Swapping side chains in a minibinder for MLP-like protein 43

Our target was MLP-like protein 43 from Pentapetalae, possibly just one domain of it: MAEASSLVGKLETEVEIKASAKKFHHMFTERPHHVSKATPDKIHGCELHEGDWGKVGSIVIWKYVHDGKLTVGKNKIEAVDPEKNLITFKVLEGDLMNEYKSFAFTLQVTPKQGESGSIAHWHLEYEKISEEVAHPETLLQFCVEISKEIDEHLLAEE

The starting binder was this: MSEREKRMKKYKKFARKVLKYSDDEILRSYAENALYYYKYPEDEEYVDLGEFSAELAIKYLKKLSQ

Modelled complex:
Amino acid sequence: MAEASSLVGKLETEVEIKASAKKFHHMFTERPHHVSKATPDKIHGCELHEGDWGKVGSIVIWKYVHDGKLTVGKNKIEAVDPEKNLITFKVLEGDLMNEYKSFAFTLQVTPKQGESGSIAHWHLEYEKISEEVAHPETLLQFCVEISKEIDEHLLAEE
Amino acid sequence: MSEREKRMKKYKKFARKVLKYSDDEILRSYAENALYYYKYPEDEEYVDLGEFSAELAIKYLKKLSQ
């Protein structure tokens, strides 16, 4: 639900993938440091800064190229729900904080009903620092693109 | 020294040169990532990721020189 402020927003989208929900979710919880192999031109890496992979409260550093620019973010793992295949990364520091007062990425993956494959649901929740800041539509599209590349990578591993 | 250790040593040297001499942020990011993974040489998967990142840096550097 949107806040009373025009600066607060949420964007979401769904991406059809062929990998299982558990396996796709595990890429972000157990194996985020491997994502660079799936999306080498987009996500360059994930560093474990504090804590452990996939643990709530842990801190990771994501490095990725978006709109032709390197973006670095220090993120807290805010939520992990293995039963719902959900993970939330809350941005604590980094390039996004130049434009947003707050920013969180949530991925939830659900199996398709009656067939193989899954749906990756992304939502971005944020507060802009000013009205001049655009809503992060290109970053949502970035999530769509990496989902397709990660899906292809996971299928090839099998 | 094994071939794997020789390659890691060579790639770490390359990555350090990138960070010393280049201001290209994308090239630097690949180099930094290689060095991060190479902090864990006992973990074969981290070594593989380090090699992958270093090779991406090399490939990207060649692209820049064209």

Nothing was tested at the bench; all structures and effects on binding were predictions from a model.

With p.Glu45Arg and p.Leu49Phe in the binder, predicted association deteriorated sharply against the reference, meaning the best design so far, here the starting one. On helix 3, Glu45 had hydrogen-bonded to target His34, while Leu49 lay against target His33, His34 and Lys37. The variant could not be placed reliably. Perhaps a positive charge near that lysine was unwelcome, but the two swaps could not be separated.

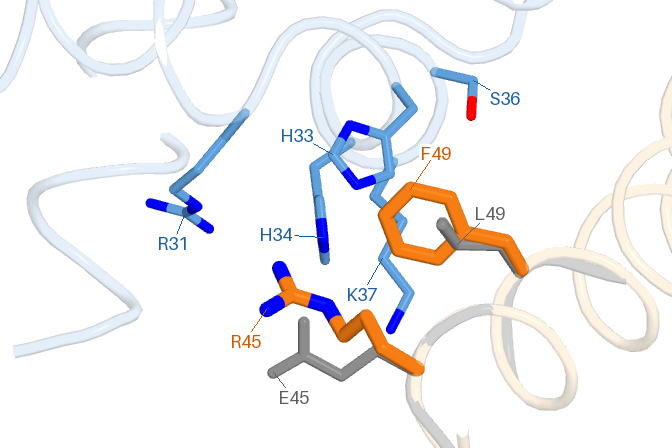
The p.Leu49Phe and p.Glu45Arg swaps, overlaid on the earlier pose near target His33, His34 and Lys37, with old side chains gray, new ones orange and target residues blue. Each close-up shows one of several predicted models, with close polar atoms joined by dashes; the discussion ignores those that don't recur across predictions.

As a result of p.Ser29His and p.Tyr46Leu, predicted affinity fell steeply. Ser29, on helix 2, had hydrogen-bonded to target His44, and Tyr46, on helix 3, to target Trp53. No dependable pose emerged. Histidine may have crowded the serine's space, and leucine had no hydroxyl to offer.

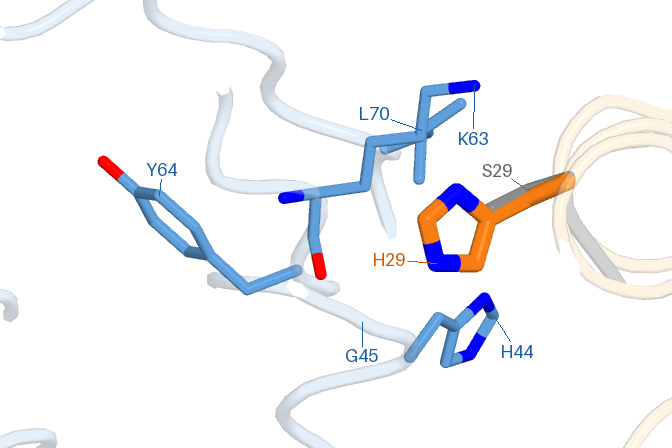
The p.Ser29His swap, overlaid on the earlier pose near target His44 and Leu70.

The variant with p.Tyr30Trp and p.Phe52His was thought to be less able to bind. On helix 2, Tyr30 had hydrogen-bonded to target His44 and the backbone of Pro40; tryptophan merely rested against His44. On helix 3, Phe52 had covered target Lys37 and Pro40, whereas histidine kept Lys37 and bonded to the Ser36 backbone. Both positions thus let go of Pro40, a plausible cost.

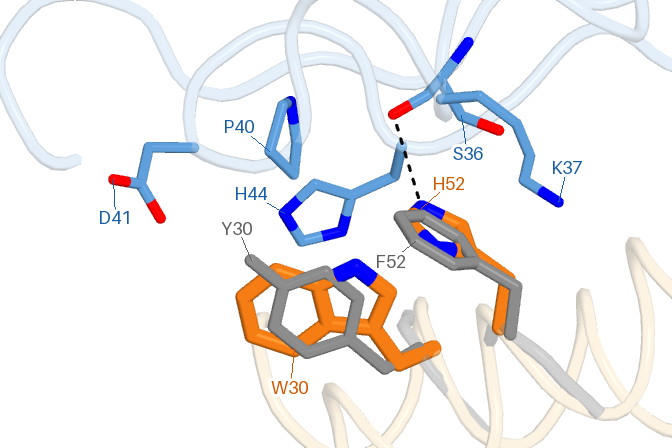
The p.Tyr30Trp and p.Phe52His swaps beside target Ser36, Lys37, Pro40 and His44.

In this model, p.Tyr30Phe with p.Leu49Phe appeared to leave the binder worse at binding. Without the hydroxyl, position 30 lost its hydrogen bonds, although Phe49 kept the leucine's neighbours. Elsewhere, the binder's Tyr37 and Tyr46 lost hydrogen bonds and its Phe52 slid from target Pro40 to Ser36. A new bond from binder Asn33 to target Lys63 apparently could not compensate.

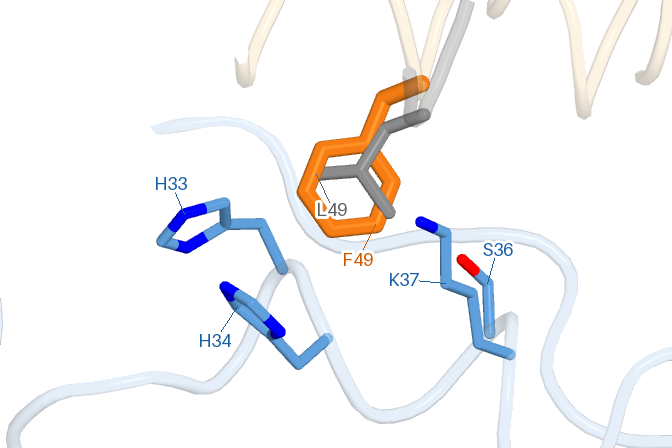
The p.Leu49Phe swap beside target His33, His34 and Lys37.

Next came p.Tyr30Trp with p.Asn33Val, and the computed verdict was strongly stabilizing for binding. This time Trp30 lay against target Pro40 and His44 and hydrogen-bonded to the histidine. Val33, also on helix 2, traded asparagine's bond to the His44 backbone for close contact with His44 and Gly45. Nonpolar cover probably suited this strand, though tryptophan had fared differently with another partner, so the credit belonged to the pair. This became the reference.

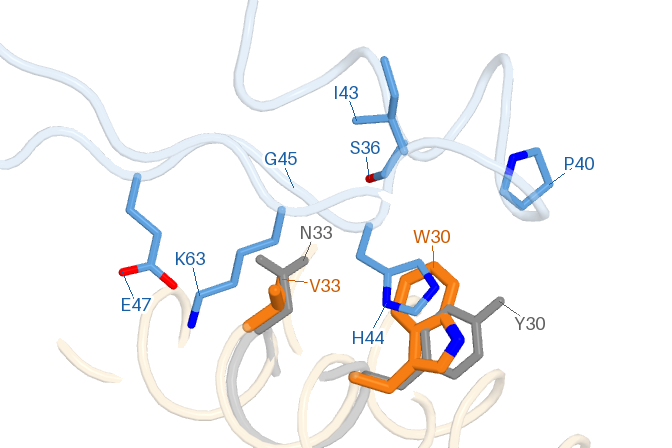
The p.Tyr30Trp and p.Asn33Val swaps beside target Pro40, His44 and Gly45.

With p.Glu25Pro and p.Leu56Gln, modelled association improved. Pro25 touched target Leu70, as glutamate had, while Gln56, on helix 3, only grazed the target Pro40 that leucine had leaned on. The contacts did not explain the gain; proline may have steadied the beginning of helix 2. Both swaps were carried into the new reference.

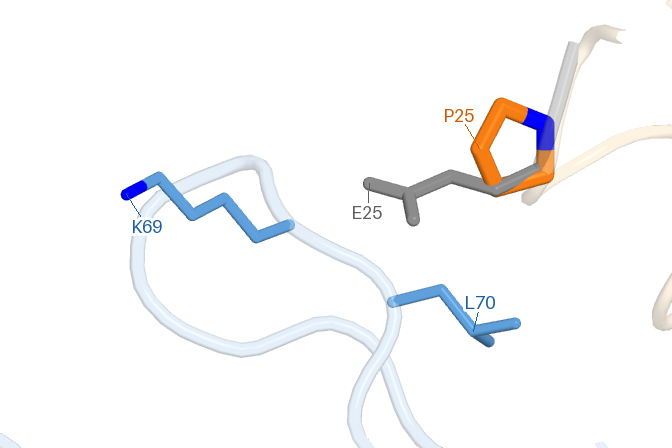
The p.Glu25Pro swap beside target Lys69 and Leu70.

As a result of p.Trp30Tyr and p.Phe52His, expected affinity dropped sharply. In the reference, Trp30 spanned target Ser36, Pro40 and His44, and Phe52 spanned Ser36, Lys37 and Pro40. Both rings on this shared patch changed, and the model found no convincing placement to show us why that mattered.

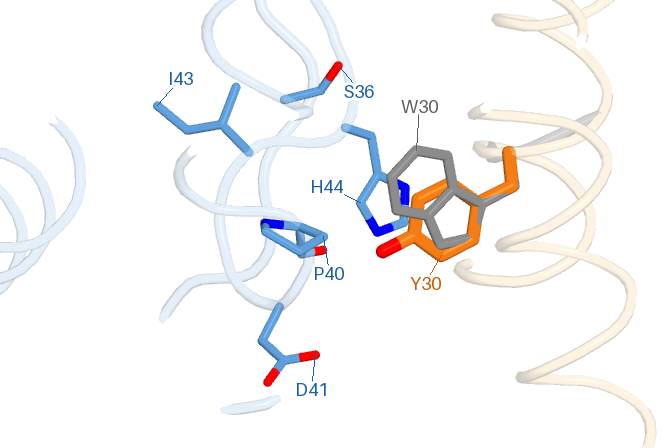
The p.Trp30Tyr swap, overlaid on the earlier pose near target Ser36, Pro40 and His44.

The variant with p.Tyr46Ile and p.Phe52Met was predicted to be far less able to bind. Its position on the target was uncertain. Isoleucine could not reproduce the tyrosine's hydrogen bond to target Trp53, and flexible methionine may have been a poor substitute for a flat ring over target Pro40.

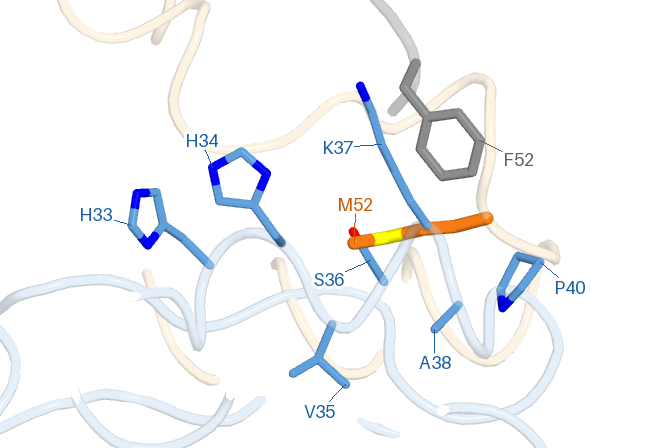
The p.Phe52Met swap, overlaid on the earlier pose near target Ser36, Lys37 and Pro40.

In this model, p.Ile26Phe with p.Tyr46Phe appeared to weaken binding. On helix 2, Ile26 had touched target Val65, and phenylalanine additionally reached His44, Lys69 and Leu70. Phe46 stayed against target His33 but lost the bond to Trp53. More contact was evidently not enough, perhaps because that hydroxyl mattered more.

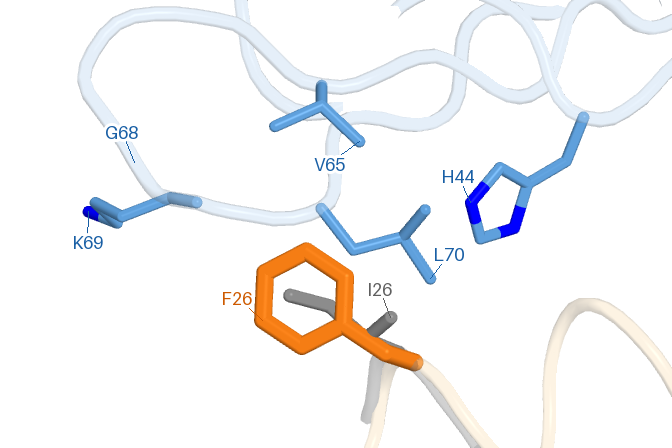
The p.Ile26Phe swap beside target His44, Val65, Lys69 and Leu70.

For p.Glu32Tyr with p.Phe52Tyr, the computed verdict was strongly destabilizing. Glu32, on helix 2, had formed a salt bridge with target Lys63, which neutral tyrosine could not replace. Position 52 kept a ring but gained a polar tip. With no trustworthy pose, either swap could have been responsible.

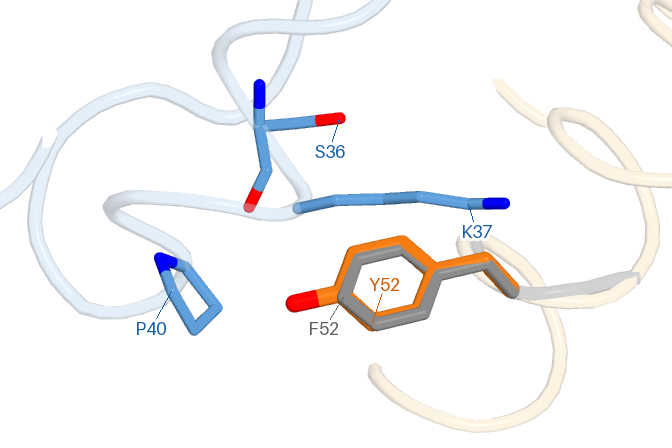
The p.Phe52Tyr swap, overlaid on the earlier pose near target Ser36, Lys37 and Pro40.

With p.Ser29Gly and p.Phe52Val, predicted association deteriorated greatly. The model could not settle on an arrangement. Glycine removed the hydroxyl that had bonded to target His44 and may have loosened the helix, while valine offered much less surface to the patch around target Lys37.

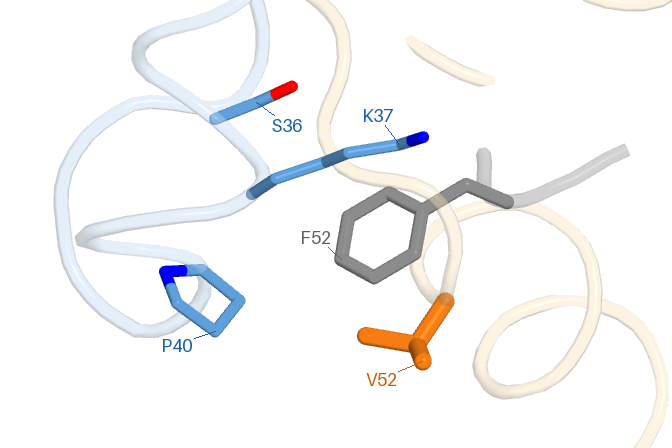
The p.Phe52Val swap, overlaid on the earlier pose near target Ser36, Lys37 and Pro40.

As a result of p.Glu32Ser and p.Glu45Tyr, modelled affinity decreased. Ser32 still reached target Lys63, but through a hydrogen bond instead of a salt bridge. Tyr45 touched target His34 without the glutamate's hydrogen bond. The partners stayed the same, which suggested that the acidic chemistry counted at one or both sites.

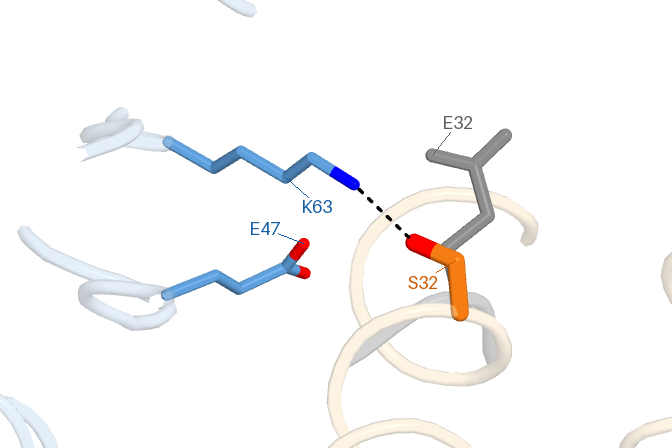
The p.Glu32Ser swap beside target Glu47 and Lys63.

The variant with p.Pro25Tyr and p.Phe52Glu was thought to be much less able to bind. It yielded no reliable complex. Tyrosine added bulk where proline had met target Leu70, and glutamate replaced the ring on target Lys37 and Pro40. An opposite charge near that lysine did not rescue the pair.

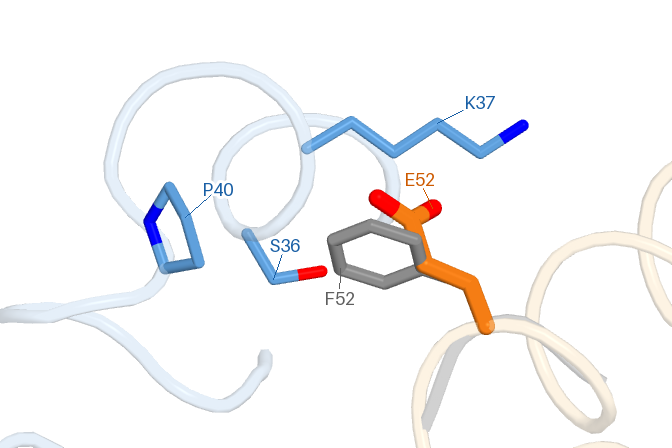
The p.Phe52Glu swap, overlaid on the earlier pose near target Ser36, Lys37 and Pro40.

In this model, p.Trp30Phe with p.Phe52His appeared to leave the binder no better or worse at binding. Phe30 kept only contact with target His44, and His52 only with Lys37, while the binder's Gln56 settled against Pro40. That may have compensated, but the contacts did not really explain why this pair held when Tyr30 with His52 had not. The reference stayed.

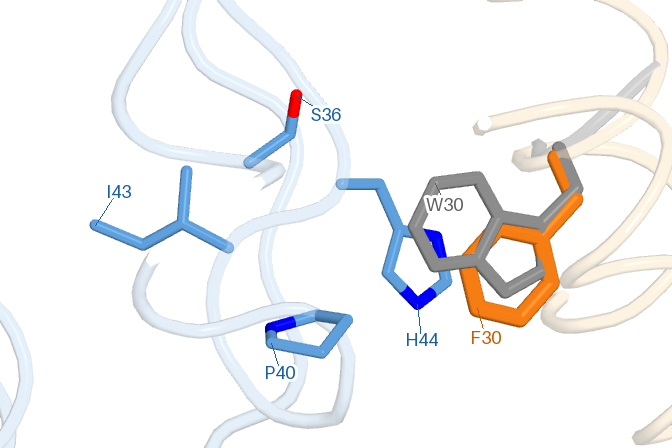
The p.Trp30Phe swap beside target Ser36, Pro40 and His44.

For p.Glu32Phe with p.Leu49Val, the predicted effect on binding was strongly destabilizing. The binder took a different pose. Instead of pairing with target Lys63, position 32 lay among Ile61, Val72, Lys74, Glu93 and Gly94. Val49 left the target helix around His33 and only brushed Leu70. Losing the charge and shortening the leucine may together have unseated the original arrangement.

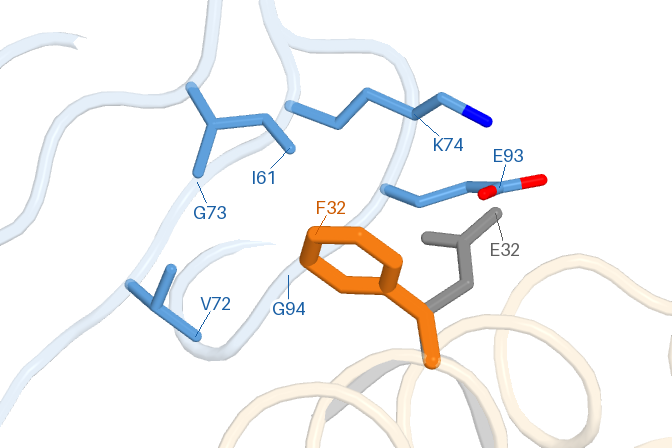
The p.Glu32Phe swap, with the old binder overlaid on the new pose near target Ile61, Val72, Lys74 and Glu93.

With p.Tyr40Phe and p.Glu55Lys, predicted association seemed to hold. Neither binder position, 40 in a loop or 55 on helix 3, touched the target consistently before or after, which probably explained why even a charge reversal was tolerated. Neither swap was kept.

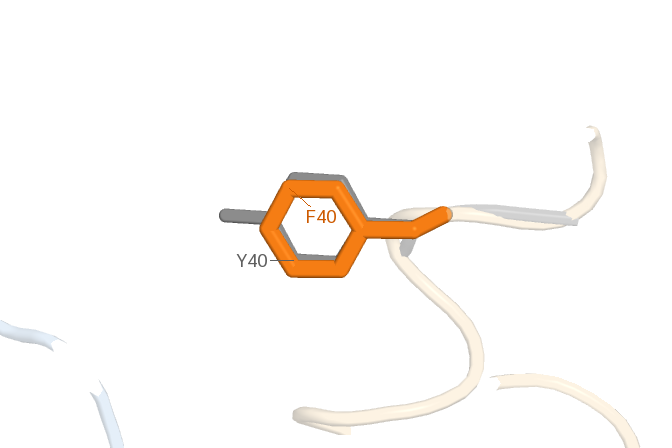
The p.Tyr40Phe swap, with no target residue near enough to be drawn.

As a result of p.Val33Gln and p.Leu49Asn, computed affinity fell a long way. Val33 had covered target His44 and Gly45, and Leu49 had nestled against target His33, His34 and Lys37. The variant had no credible pose, perhaps because polar amides were harder to bury at these sites.

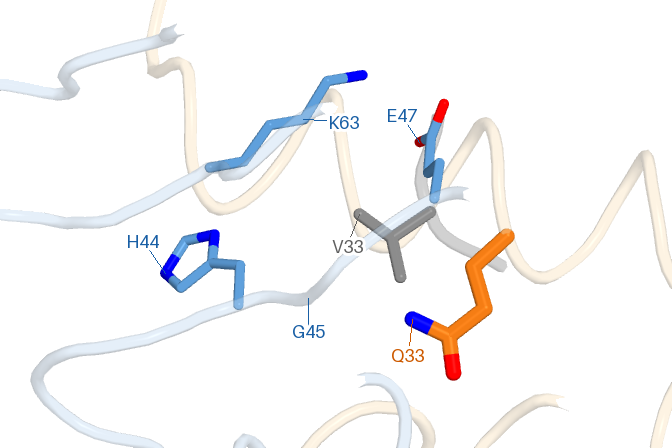
The p.Val33Gln swap, overlaid on the earlier pose near target His44 and Gly45.

The best design overall therefore carried p.Glu25Pro, p.Tyr30Trp, p.Asn33Val and p.Leu56Gln. It was predicted to bind far better than the start, with a confidently modelled interface.

Here is its sequence: MSEREKRMKKYKKFARKVLKYSDDPILRSWAEVALYYYKYPEDEEYVDLGEFSAEQAIKYLKKLSQ

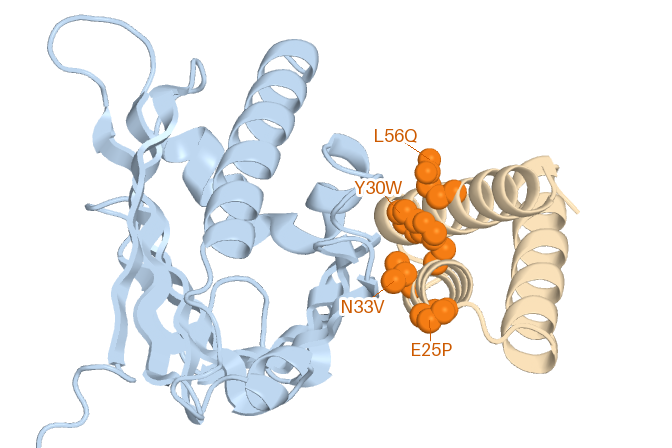
The whole final complex, with the target pale blue, the binder pale orange and side chains that differ from the start as orange spheres.

So what did this target want? Swaps always came in pairs, so these preferences were inferences. On binder helix 2, the predictions favored Trp30 together with Val33 over the target's Pro40, His44 and Gly45, a small hydroxyl at 29 for His44, and an acid at 32 for Lys63. Pro25 and Ile26 supplied compact contacts with target Leu70 and Val65. The binder's Tyr36 and Tyr37, never varied, bonded to the target backbone at Leu48 and His33.

On helix 3, the predictions favored glutamate at 45 for target His34, tyrosine at 46 for Trp53, leucine at 49 against His33, His34 and Lys37, and phenylalanine at 52 over Ser36, Lys37 and Pro40. The rings at 30 and 52 had some latitude, since phenylalanine and histidine held up there as a pair. What the predictions advised against was removing the acids at 32 and 45 or the hydroxyls at 29 and 46, replacing Leu49, and giving up the ring at 52.